The target was ScpB, a subunit of the SMC-Scp complex from Candidatus Niyogibacteria; the sequence used may represent a single domain. The binding site was a largely hydrophobic surface of helices and adjoining loops, bordered by charged residues.

Target sequence: MNSLTKRIEAILFIHGEPVALERLVKILGIDITEIRKAAEELDQRLIDTALTLVWKGNDLQLVTRPALSKDVEVLVKEEMSKEISRASSETLAIAAYRGPLTRAEIDYIRGVNSSYTLRNLLIRGLIERKTNPKDARTYIYQVSIDFLKFLGLAKLEELPEYAGFSDKLGQFLSDKPKEK

Starting design, a 66-residue minibinder: MEKFMEKANEKVEEAIGLDKKEQEKFLKEAKKDLLKELKKKGFSIREIAKFNLFFDALVFIFKIQQ

In silico complex, binder last:
């Protein structure tokens, strides 16, 4: 059964962060009233599962239930242990030392397109994104709260040489050629 | 841990004279060697993960400054 409920569940699962109901309308081509009904149905179906829906205004997110946080931390630790590509490692370090920042800023720092790399890091749960408060049509990226907890840090400023590296990355972003 | 950060900076300085492909190979090997030494000296998984981020950021800053 490829019901609307299952289609919403799949999108929320792969997306991994809050999704606006209006975006679901655009992706699925379904009226917002029907999407809301299906989301409520999904919430009911999740009652006896490890997952739950969280409503953040008009945004919807699929999350693990709080009672399973310790098991999720084990998985996050395993993902941290996996070897990742150099491109993904670079992006993660940039996000840790200079985040939050846009994809365009990451691309400028790296000199290459980071869309695929950011997608992989999002799927692995190592970074998270949210709507850019300065431009709602773009996202900002930062290391995930789970990654920060894995490092045992209360804040990223505790990273070695954080201020110096953050300043150098910021300088590079502000020094990009003006007209050439 | 400070000694390992100093060693990382020394490896970046040693790489200055190499072309970009040789720099990447040299620094990748240097990172592996430093991680092995950290594990041998009994540093925690968290300390090693933090060093991993530090090294990658240091190498990248080196690249953008060239």

The binder engaged the site mainly through helix 3. All structures and changes in binding were computed, and none was checked experimentally.

## Variant 1

The substitutions F54V, L58Y, F60R and I64L were together predicted to weaken binding. The smaller V54 kept target P160 but lost E161 and F165. R60 gained a salt bridge with target E90 and a hydrogen bond to the I109 backbone, while leaving I94. Y58 and L64 kept their partners, but the binder shifted and its M5 lost target P160. Lost packing may have outweighed the new polar contacts.

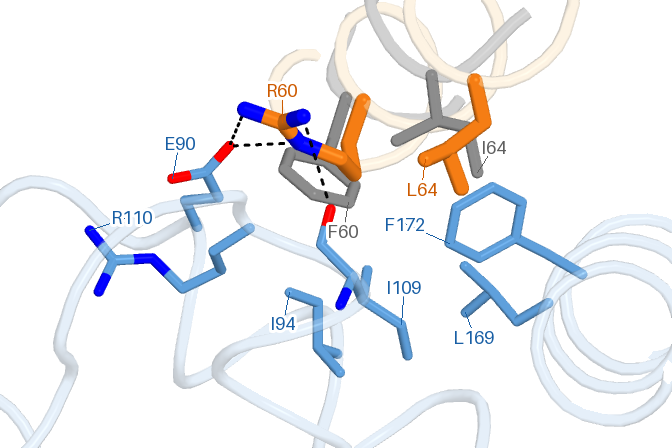
F60R and I64L near target E90, I109 and F172, with old side chains gray, new ones orange and target residues blue. In every panel, a dashed line is a polar contact in that particular model; some don't hold up in repeat predictions, and the text doesn't count them.

## Variant 2

A57D, F60N and I61D were predicted to weaken binding greatly, and the complex could not be modelled reliably. Binder A57 had touched target Y97 and F165, and I61 had lain against F165, K168 and L169. Burying carboxylates on this mostly nonpolar surface was probably costly.

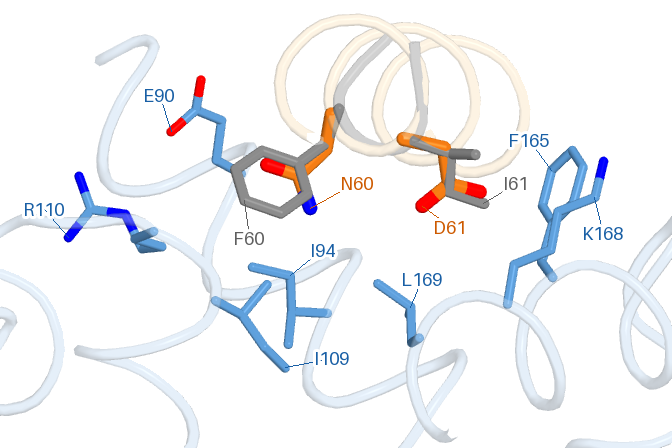
I61D and F60N overlaid on the earlier pose, near target I94, F165 and L169.

## Variant 3

I64Y was predicted to leave binding about the same. Tyrosine rested on target F172 as isoleucine had, so the larger ring apparently added little. The starting design remained the current lead.

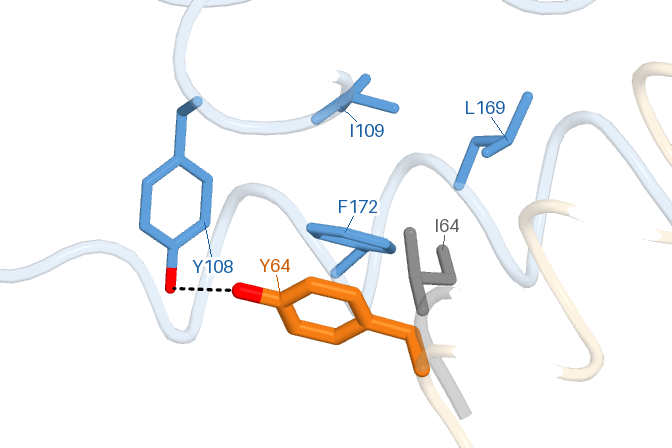
I64Y near target L169 and F172.

## Variant 4

A57N was predicted to strengthen binding and became the current lead. Asparagine retained the contacts with target Y97 and F165 and also reached A93, hydrogen bonding to its backbone. Binder L53 gained target Y97, and D56 gained A93. A neutral amide with a hydrogen-bond partner could evidently fit this nonpolar setting.

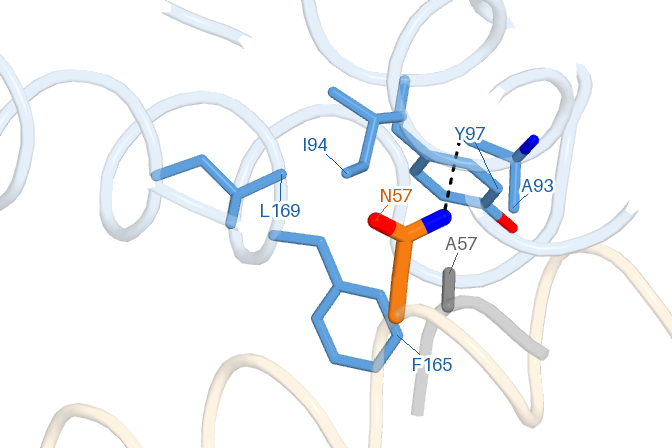
A57N near target A93, Y97 and F165.

## Variant 5

With N52E, predicted binding was essentially unchanged, and the substitution was not kept. Glutamate turned a marginal contact with target S89 into a hydrogen bond, while binder L53 lost target Y97. The two effects may have cancelled.

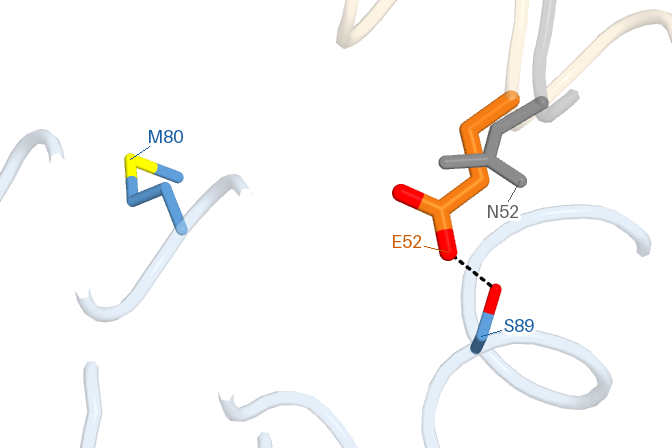
N52E near target M80 and S89.

## Variant 6

L53K, F54I and F60Y were predicted to weaken binding sharply, leaving no dependable model of the complex. Binder L53 had occupied a hydrophobic pocket lined by target L92, A93, A96, Y97, F147 and L159. A lysine charge there was a likely liability, although loss of the F54 ring could also have contributed.

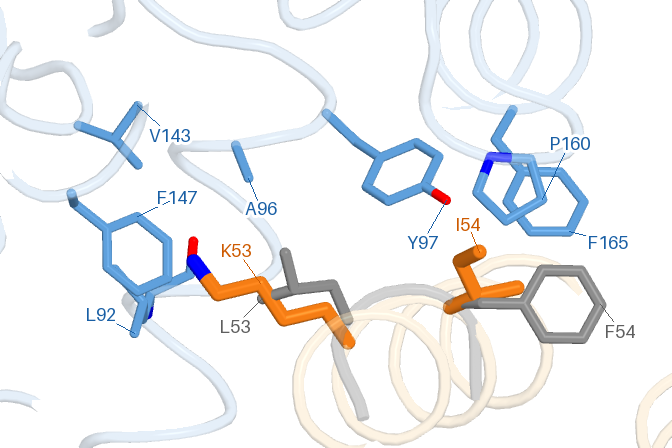
L53K and F54I overlaid on the earlier pose, near target L92, F147 and F165.

## Variant 7

Combining K31Y, R46Q, D56V and F60P was predicted to weaken binding severely, and the binder's placement became uncertain. Binder R46 had hydrogen bonded to the backbone of target F150, and D56 to S89. Valine cannot make the latter bond, and proline may have distorted helix 3, but these effects were not separated.

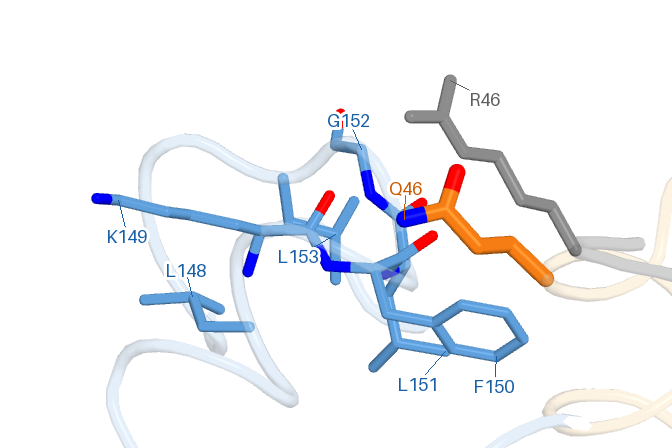
R46Q overlaid on the earlier pose, near target F150, L151 and G152.

## Variant 8

I64L alone was predicted to weaken binding greatly. Leucine still touched target F172. Farther away, binder I45 lost target F150 and L53 lost L159, while R46 gained a hydrogen bond to the K149 backbone. These contacts did not readily explain so large an effect, especially as tyrosine had been tolerated.

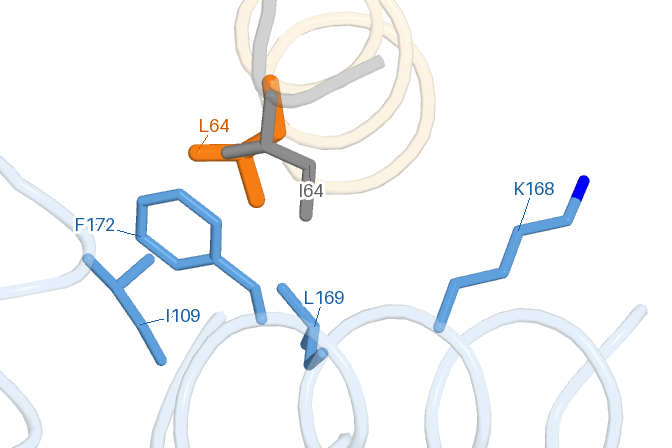
I64L near target L169 and F172.

## Variant 9

K50Q made little predicted difference to binding and was not kept. Like lysine, glutamine hydrogen bonded to the backbone of target L151 and lay against L153 and L159. Packing against L151 passed to binder L53. The positive charge therefore seemed dispensable.

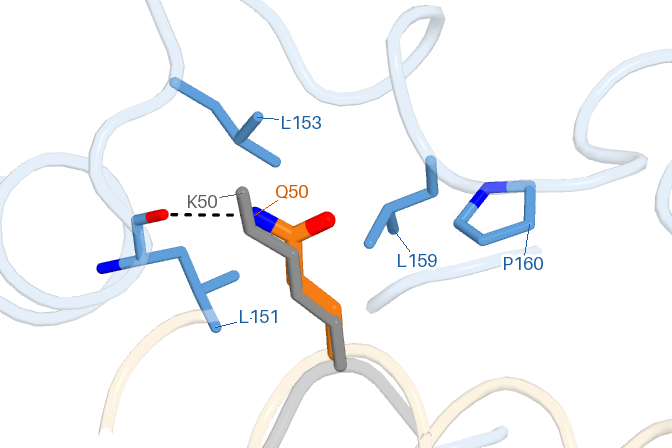
K50Q near target L151, L153 and L159.

## Variant 10

R46Y, K50R and F54Q were predicted to weaken binding substantially, with no trustworthy bound arrangement. Binder R46 and K50 had held the backbone of target F150 and L151, while F54 had covered P160, E161 and F165. Changing all three may have loosened the hold on this loop region.

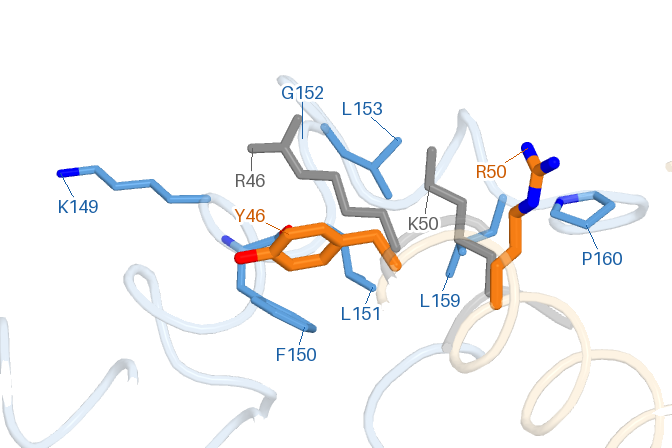
R46Y and K50R overlaid on the earlier pose, near target F150, L151 and L153.

## Variant 11

Binding was predicted to stay about level with K28T, in helix 2. Threonine replaced a like-charge approach to target R86 with a hydrogen bond, and binder A49 gained target F150. Despite this favorable chemistry, the A57N design remained the current lead.

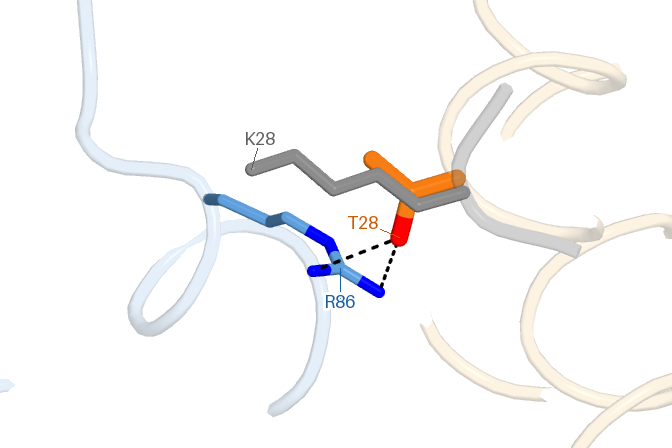
K28T near target R86.

## Variant 12

F54H was predicted to weaken binding markedly. Histidine still met target P160 and F165 but lost E161. Its smaller, more polar ring probably covered the patch less well, consistent with the setbacks in variants carrying valine, isoleucine or glutamine here.

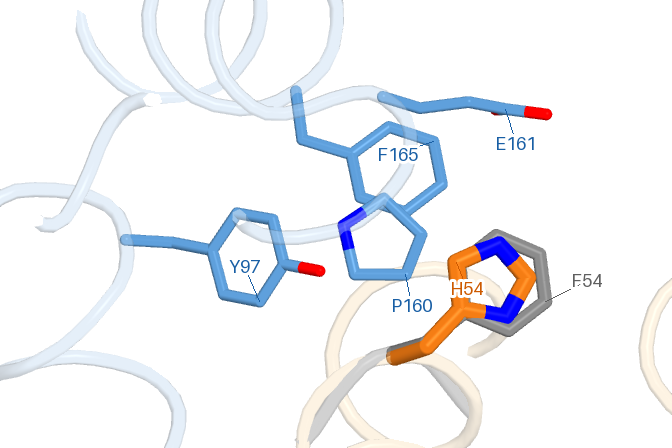
F54H near target P160, E161 and F165.

## Variant 13

N9H, K28T and F60T together were predicted to strengthen binding, giving a new current lead. In helix 1, H9 hydrogen bonded to target E161, where asparagine had made no lasting contact. T28 rested against target R86 without the former repulsion. T60 kept I94 but gave up E90, I109 and R110. Binder R46 gained a bond to the target K149 backbone, L53 exchanged Y97 for L151, and D56 lost A93. K28T alone had been neutral, suggesting a role for H9, T60 or the combination.

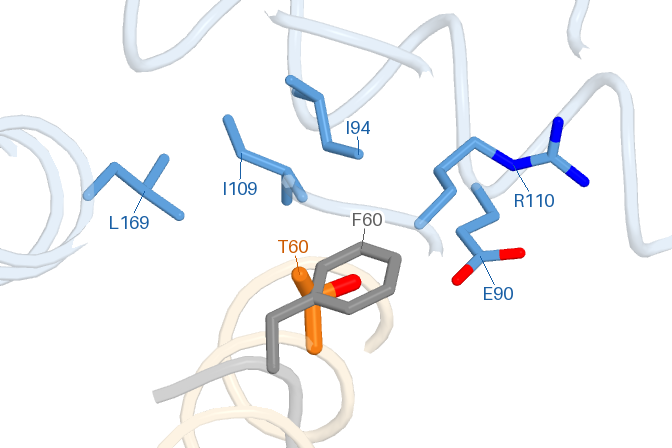
F60T near target E90, I94 and I109.

## Variant 14

E24K, K31A, L58Y and I61K were predicted to weaken binding greatly, and no reliable complex emerged. Binder E24 and K31 had only grazed the target, whereas L58 and I61 had lain on its F165. Lysine at position 61 would bring charge to that surface and close to target K168, while K24 might repel R86.

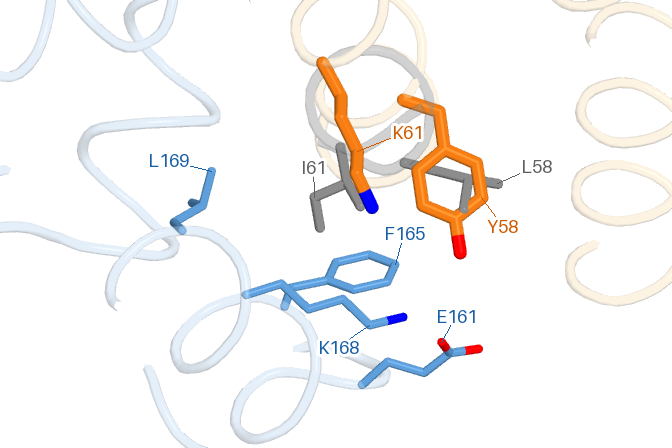
I61K and L58Y overlaid on the earlier pose, near target F165, K168 and L169.

## Variant 15

L18M, K50Q, N57A and Q65E were jointly predicted to strengthen binding and were carried forward. E65 turned a slight contact with target K168 into a salt bridge. Q50 added a hydrogen bond to the target L151 backbone, which K50 lacked in the current lead. A57 gave up target A93 but kept Y97 and F165, and loop residue 18 had no steady contact before or after. The new polar bonds may have helped, but no substitution was isolated on this background.

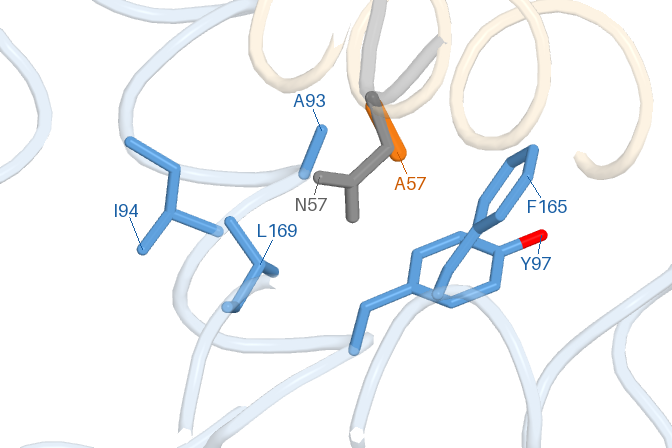
N57A near target A93, Y97 and F165.

## Final design and preferences of the site

Variant 15 was the best overall, with a confidently modelled interface and predicted binding far stronger than at the start. It retained N9H, L18M, K28T, K50Q, F60T and Q65E, with position 57 back to alanine.

Final sequence: MEKFMEKAHEKVEEAIGMDKKEQEKFLTEAKKDLLKELKKKGFSIREIAQFNLFFDALVTIFKIEQ

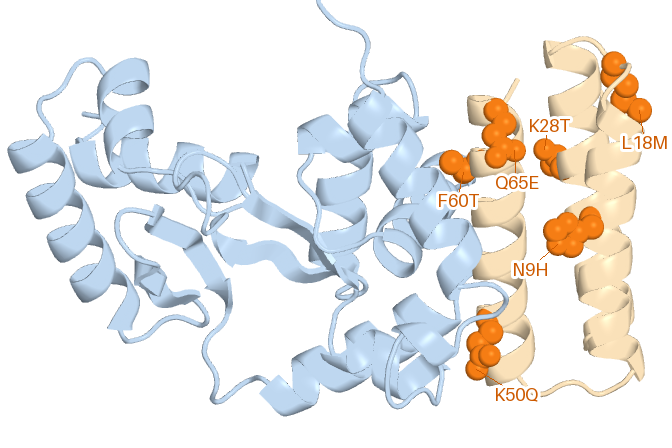
The final complex, with the target pale blue, the binder pale orange and side chains differing from the start as orange spheres.

The predictions favored a hydrophobic face on binder helix 3: L53 in the pocket around target L92 and F147, F54 over P160 and F165, and L58 and I61 against F165. Position 64 accepted isoleucine or tyrosine against target F172. Position 57 accommodated alanine or asparagine, and position 60 did not require an aromatic ring.

Around this core, the favored designs used polar side chains: binder R46 and Q50 bonded to the backbone of target K149 to L151, D56 and H9 bonded to target S89 and E161, and K63 and E65 paired with target E90 and K168. An added hydrogen bond alone did not ensure a predicted gain. The predictions argued against replacing F54, against leucine at position 64 and, on evidence from combined substitutions only, against charge at positions 53, 57 and 61 or proline within helix 3.